# Designing a minibinder against a DUF5615 domain

The target is a bacterial DUF5615 domain-containing protein.

Target sequence: MKRLLPDQGLPRSAASLLTQSGWDVIHVSEIGMSRADDVDVLSRGRAEGRICVTLDADFHALLATSGERTPSVIRIRKEGLDAVNPNHS

Starting binder: SIARRKIADALEKLKKKYKNIKIHPAYREGDTVHYVGSFRGNRIPFDIKVYSDGGLNRILILDYEILKNLAKKDKKTKELLDDIFDLFQ

The two are predicted to dock like this:
């Protein structure tokens, strides 16, 4: 079973959809991290072996800048912006 | 490149399992290779970034449309995500 850690940017209702789909989901608001910095969310996901889920591109940039290769990240892009653009930053 | 071969093999399995899926390498970005894909006749785009040296963790980029399909209880979308998440350990 995949274990996920959605950050505050992902709505609780979206996290509930992921849970209802059969994944092990803990939203940052459930562990007192609603106002945690992205670095702390990444560190928590790394420590607990959870995939971070976010709407924000900053997680990818932080991993690239720090040279850290964990945790894995799922970024969900908002529809209607540049969804068909080959450069999905 | 053992992890690179494992990713390529996994992507080939996805292409055999799902008739409506496209996945191809698109470009390199620093230490990563960016795969571009679509599911259900280009209606569900997704991207996968993997480390070119075979690192274990990955970055998955999904459009928000995925959440709409999960809310509709679309079994094929859930099944595809399960298979893709297997690449993330």
């Amino acid at each position: 079973m995949k274990r996920l850690l959605p950050d505050q940017g992902l709505p609780r209702s979206a996290a509930s959809l992921l849970t209802q789909s059969g994944w092990d989901v803990i939203h940052v608001s459930e562990i007192g991290m609603s106002r945690a910095d992205d670095v702390d969310v990444l560190s928590r996901g790394r420590a607990e072996g959870r995939i971070c889920v976010t709407l924000d591109a900053d997680f990818h940039a932080l991993l690239a800048t720090s040279g850290e290769r964990t945790p894995s990240v799922i970024r969900i892009r908002k529809e209607g912006l540049d969804a068909v653009n080959p450069n999905h930053s | 490149s053992i992890a690179r071969r494992k990713i390529a093999d996994a992507l080939e399995k996805l292409k055999k399992k799902y008739k409506n899926i496209k996945i191809h390498p698109a470009y390199r970005e620093g230490d990563t290779v960016h795969y571009v894909g679509s599911f259900r006749g280009n209606r569900i785009p997704f991207d996968i970034k993997v480390y070119s040296d075979g690192g274990l963790n990955r970055i998955l980029i999904l459009d928000y449309e995925i959440l709409k399909n999960l809310a509709k209880k679309d079994k094929k979308t859930k099944e595809l995500l399960d298979d893709i998440f297997d690449l993330f350990q």

Every structure and binding outcome here is a computed prediction, with no affinity measurement behind it.

## Strands and helices at the interface

Suppose we introduce L60G and L67Q into the starting binder, our first incumbent. What happens to binding?

Prediction: It drops sharply, and no reliable complex emerges. In the incumbent, L60 on strand 4 pairs its backbone with the target's V73 and R75, while L67 on helix 2 rests against the target's L18 and I76. Glycine may loosen the strand, and polar glutamine suits a greasy patch poorly; either could be responsible.

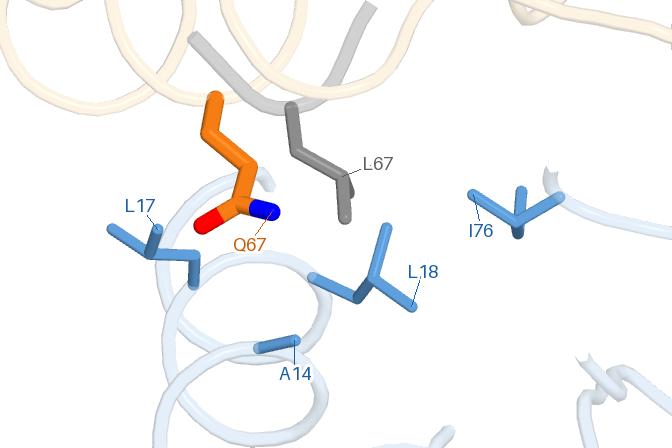
L67Q near the target's A14, L17, L18 and I76, with the old side chain gray, the new one orange and target residues blue. Only one of the repeated predictions is pictured each time, with dashes for its possible hydrogen bonds; some don't hold up in repeat predictions, and the text doesn't count them.

Is it correct to say that the Y51F mutant outperforms the incumbent?

Prediction: No, performance is on par, and the incumbent stays. On strand 3, tyrosine lies against the target's R69; phenylalanine keeps that contact and adds E68. In this background, the ring alone seems sufficient.

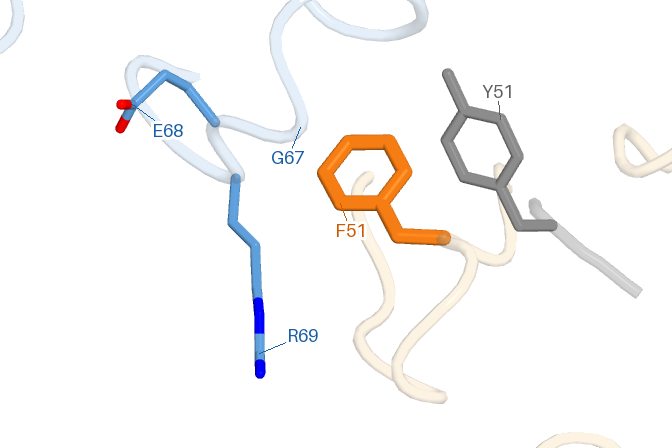
Y51F by the target's G67, E68 and R69, with the old binder laid onto the new pose.

Does K68E, on helix 2, improve recognition of the target?

Prediction: No, recognition is essentially unaffected. Lysine forms a salt bridge with the target's E79, whereas glutamate finds no lasting partner. Since even reversing the charge is tolerated, that bridge probably contributes little. We keep K68.

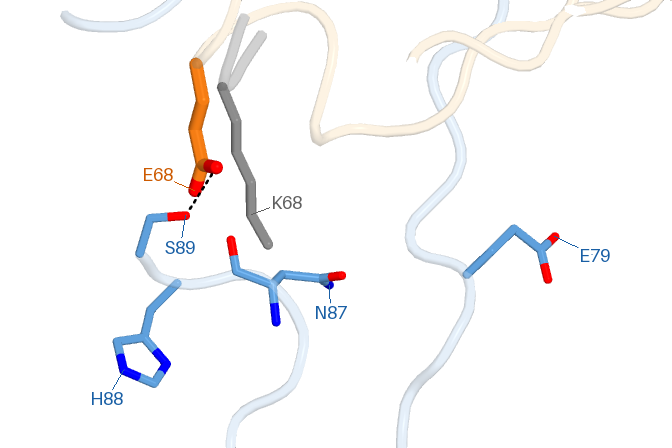
K68E with the target's E79, N87, H88 and S89.

What happens to binding if we introduce D31N and D82T together?

Prediction: It increases, and this mutant becomes the incumbent. Loop position 31 has no steady target contact either way. On helix 3, D82 hydrogen-bonds to the target's W23, which threonine only grazes. Elsewhere, the binder's F88 gains a backbone hydrogen bond to the target's K2, while the binder's D86 loses its salt bridge there. Both swaps remove a negative charge, but the contacts do not explain the gain or say which matters.

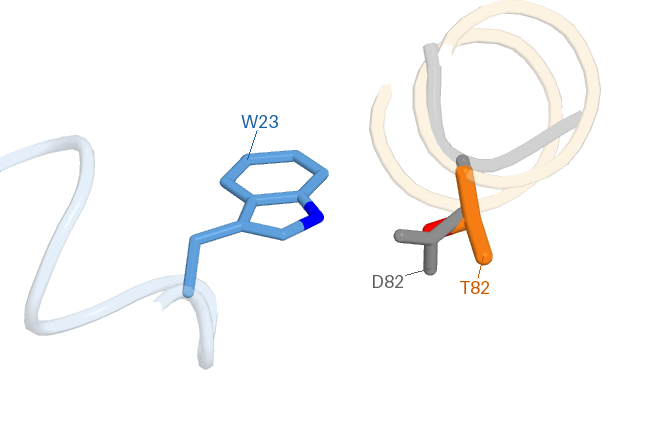
D82T beside the target's W23.

## Strands 3 and 4

Does a mutant with N57E and I59V, both on strand 4, outperform the incumbent?

Prediction: No, it underperforms badly. N57 hydrogen-bonds to the backbone of the target's R69 and nestles against R69 and T70; glutamate touches L63 instead. Valine preserves isoleucine's contact with the target's H60, but the binder's R58 loses a backbone hydrogen bond to S72. Asparagine can donate a side-chain hydrogen bond and glutamate cannot, which may matter, though neither swap is tested alone.

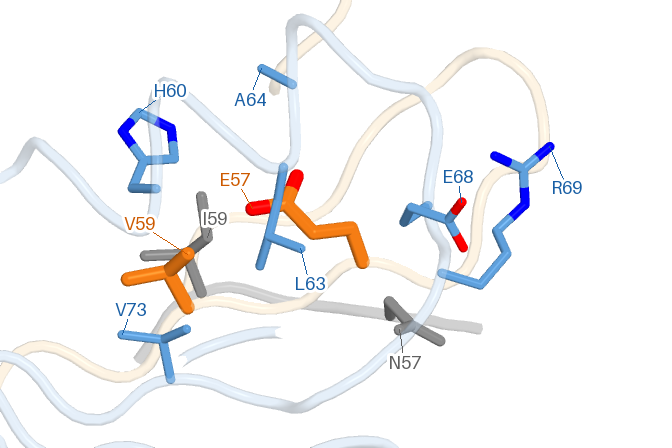
N57E and I59V among the target's H60, L63, A64, E68, R69 and V73, with the old binder laid onto the new pose.

Does Y51F improve recognition now that the incumbent carries N31 and T82?

Prediction: No, recognition worsens greatly. The ring leaves the target's R69 for A64, and the binder's R58 loses its backbone bonds to the target's S72 and V73. The same swap was neutral earlier, so the hydroxyl is not always required. Its value may depend on the background and the pose that results.

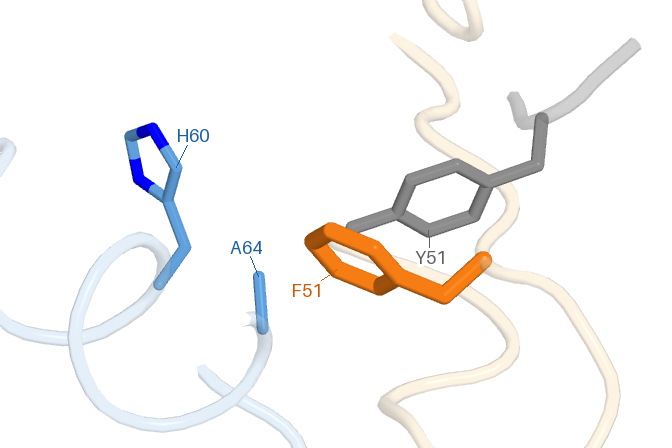
Y51F near the target's H60 and A64, with the old binder laid onto the new pose.

Suppose we put V50P into strand 3. How does binding respond?

Prediction: It falls steeply, with no trustworthy pose. V50 has no steady contact with the target, so the damage is probably to the binder's own fold: proline lacks the backbone NH that strands use for pairing.

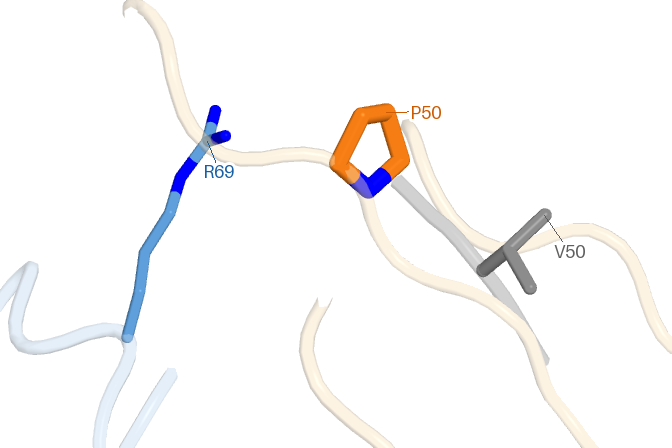
V50P and the target's R69, with the mutant laid onto the earlier design's pose.

Is it correct that I59P, on strand 4, beats the incumbent?

Prediction: No, it falls far behind. Proline still touches the target's H60, as isoleucine does, but neighbouring R58 on the binder loses its backbone bonds to the target's S72 and V73. The constrained ring probably distorts the strand where the two proteins pair.

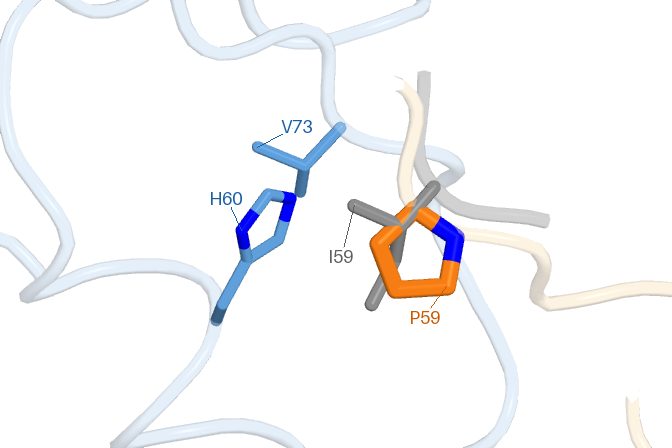
I59P with the target's H60 and V73.

Do I61Y on strand 4 and L81F on helix 3 improve recognition?

Prediction: No, recognition worsens. I61 lies against the target's H60 and R77; tyrosine keeps R77 but trades H60 for R75. Position 81 meets the target's W23 with either side chain, and the binder's F88 loses its bond to K2. The larger rings may fit less well, but we cannot separate their effects.

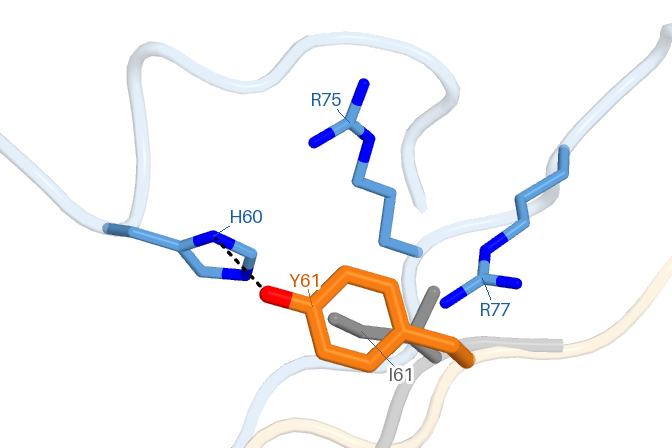
I61Y among the target's H60, R75 and R77.

## A binder loop and the central strand pairing

What happens to binding with N31Y?

Prediction: It stays put, and N31 remains. Neither side chain holds a steady target contact from this loop. Elsewhere, the binder's D63 gains a salt bridge with the target's R77 as the binder's Y64 loses its backbone pairing there, with no evident net effect.

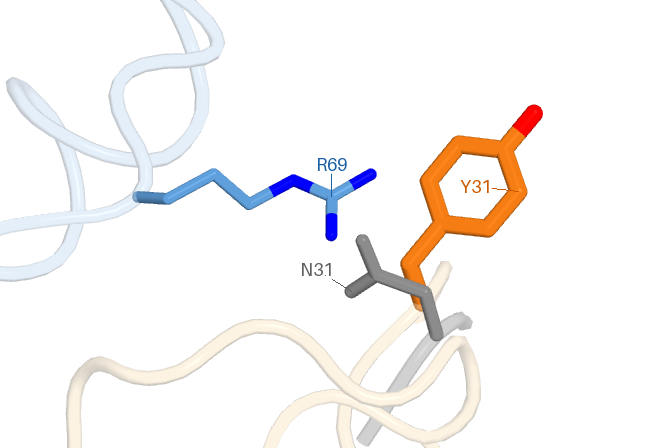
N31Y with the target's R69.

Does the mutant combining L62A and F85Y outperform the incumbent?

Prediction: No, it does far worse, and the complex cannot be placed with confidence. L62 on strand 4 pairs with the backbone of the target's R75 and R77 and covers I74. F85 on helix 3 also meets the target's I74, along with W23. Alanine could leave a cavity, and tyrosine could push a hydroxyl into nonpolar surroundings; either might undo this cluster.

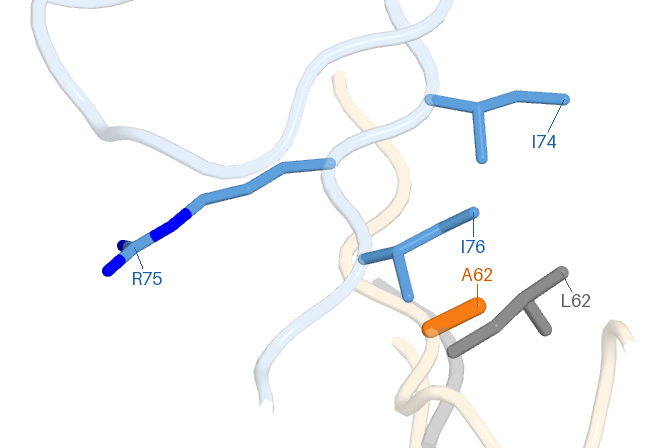
L62A beside the target's I74, R75 and I76.

Do K49L on strand 3 and R58V on strand 4 improve recognition?

Prediction: Yes, recognition improves, and both swaps enter the incumbent. Lysine only brushes the target's H60, whereas leucine settles against it. Valine retains arginine's backbone bonds to the target's S72 and V73, and the binder's N57 gains a hydrogen bond to the backbone of P71. Better nonpolar packing and valine's preference for strands are both plausible reasons, so the credit stays with the pair.

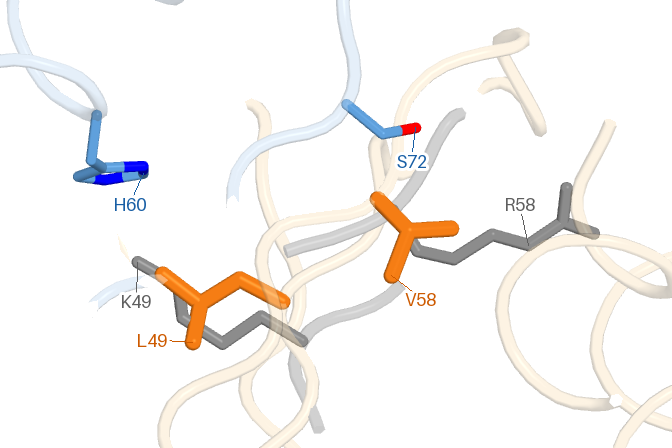
R58V and K49L with the target's H60 and S72.

## The binder's tail, helices and strand 4

Suppose we introduce Q89F at the binder's C-terminus. What happens to binding?

Prediction: It decreases, so Q89 stays. Glutamine has no steady partner, while phenylalanine reaches the target's K2, I51, S72 and I74. However, the binder's N57 loses hydrogen bonds to the target's R69 and P71. The new packing may come at the expense of that loop contact.

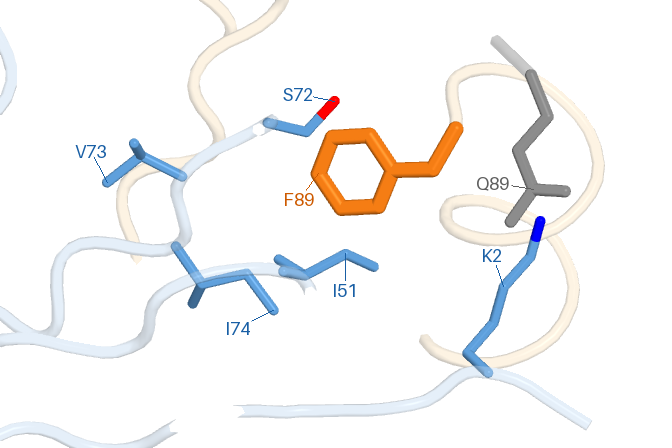
Q89F among the target's K2, I51, S72, V73 and I74, with the old binder laid onto the new pose.

Is it correct to say that I61D with F85L outperforms the incumbent?

Prediction: No, the two are level, and the incumbent holds. Isoleucine rests against the target's R75 and R77; aspartate forms salt bridges with both, as suits its charge. Leucine keeps phenylalanine's contacts with the target's I51 and I74 but loses S72. Both swaps may be harmless, or their effects may cancel.

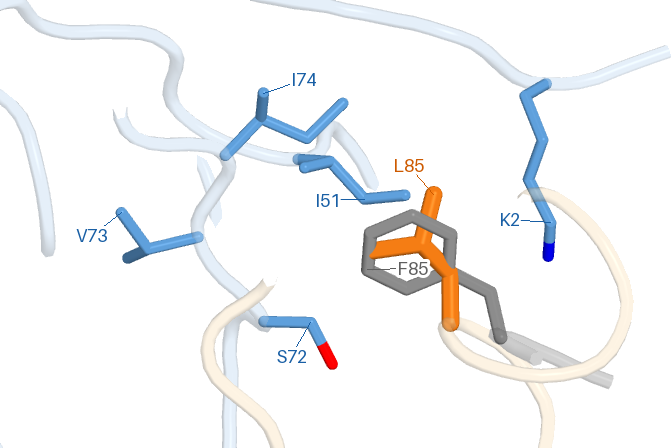
F85L with the target's K2, I51, S72, V73 and I74.

Does V58I improve recognition?

Prediction: No, recognition is unchanged, and V58 stays. Both residues make the same backbone bonds to the target's S72 and V73. This position appears to work mainly through its backbone, which either branched side chain supports.

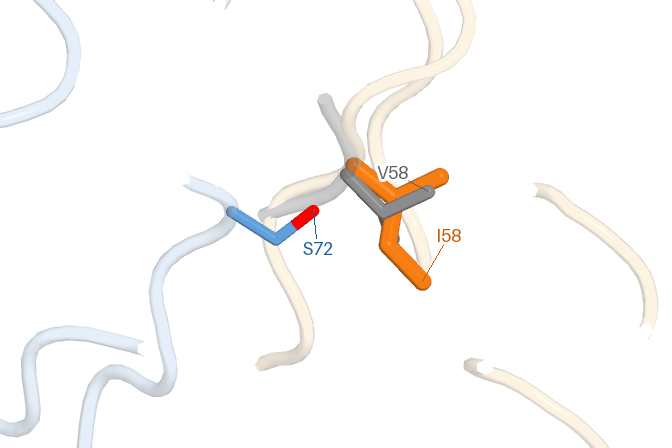
V58I beside the target's S72.

What happens to binding when I59P is combined with Y64W on helix 2?

Prediction: It drops sharply. Tryptophan keeps tyrosine's contacts with the target's A14, I76 and R77 and adds P11, L55 and K78. Proline keeps isoleucine's contact with the target's H60 but loses V73. I59P already fares badly alone in an earlier background, making it the likelier cause and leaving tryptophan's value unknown.

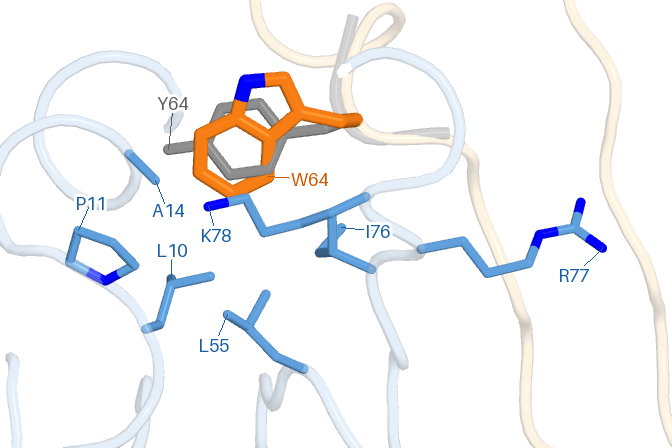
Y64W among the target's L10, P11, A14, L55, I76, R77 and K78.

Does a mutant with L62Y and K78E beat the incumbent?

Prediction: No, it underperforms by a wide margin. Position 62 keeps its backbone pairing, but its side chain shifts from the target's I76 to I74. On helix 3, K78 hydrogen-bonds to the backbone of the target's S21 and lies against W23; glutamate merely touches S21. Leucine may be the best fit at 62, although both this replacement and the earlier alanine come with a second swap.

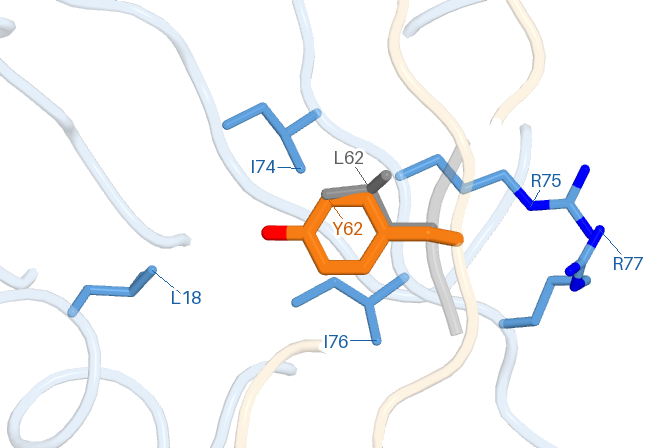
L62Y with the target's L18, I74, R75, I76 and R77.

## Charged residues around the sheet

Do E29T and D53E improve recognition?

Prediction: No, recognition is about the same, and neither is kept. Position 29, on strand 1, has no steady target contact before or after. Loop residue D53 forms a salt bridge with the target's R69, whereas the longer glutamate only skims G67. That bridge appears dispensable here.

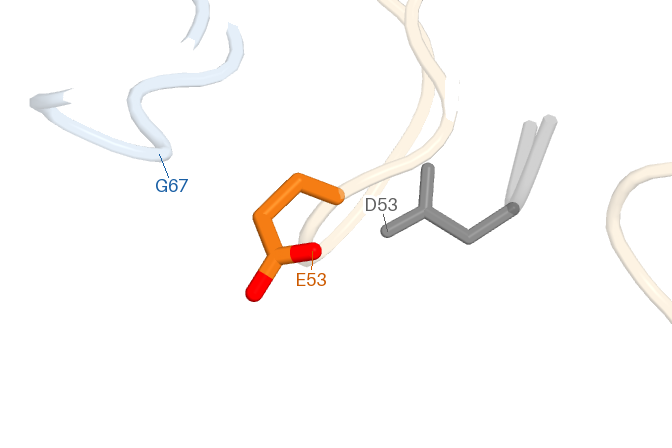
D53E near the target's G67, with the old binder laid onto the new pose.

Suppose we introduce D47S on strand 3. What happens to binding?

Prediction: It increases, and the mutant becomes the incumbent. Aspartate forms a salt bridge with the target's R77, while serine has no lasting contact. Elsewhere, the binder's T32 gains a hydrogen bond to the target's H60, and the binder's L49 extends onto L63 and A64, although N57 gives up some contacts. Removing the bridge may let the sheet settle better against that target helix.

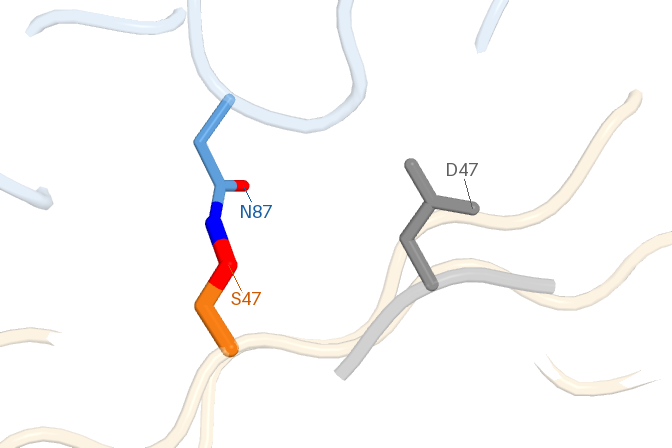
D47S and the target's N87, with the old binder laid onto the new pose.

## What the target wants

The best design carries D31N, D47S, K49L, R58V and D82T. It is predicted to bind far better than the starting design, with a confidently modelled interface.

Final binder: SIARRKIADALEKLKKKYKNIKIHPAYREGNTVHYVGSFRGNRIPFSILVYSDGGLNVILILDYEILKNLAKKDKKTKELLTDIFDLFQ

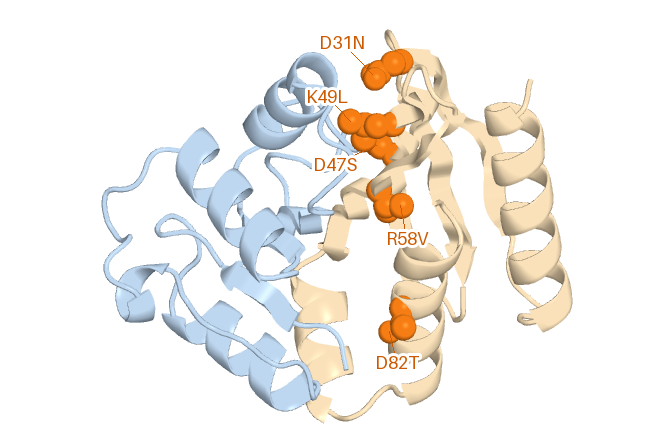
The whole final complex, with the target pale blue, the binder pale orange and side chains that differ from the start as orange spheres.

The predictions favor an intact backbone pairing, running from binder positions 58, 60, 62 and 64 to the target's V73, R75 and R77. Valine and isoleucine serve equally at 58. At one end, they favor keeping the binder's N57 and Y51, which hydrogen-bond to the backbone in and near the target's E68–P71 loop.

On either side of the pairing, the favored design uses nonpolar packing. The binder's L49 and I59 cover the target's H60 and L63; its L62 and F85 meet I74; and its L67 lies against A14, L17 and L18. Much of this evidence comes from paired swaps, so individual contributions remain uncertain.

Salt bridges from binder positions 53 and 68 appear optional, and at 47 the predictions prefer serine to a bridging aspartate. They argue against proline at 50 or 59 and phenylalanine at 89, and suggest caution with glycine at 60, a polar residue at 67, or a large change of size at 62. Above all, they favor preserving the strand pairing over simply adding contacts.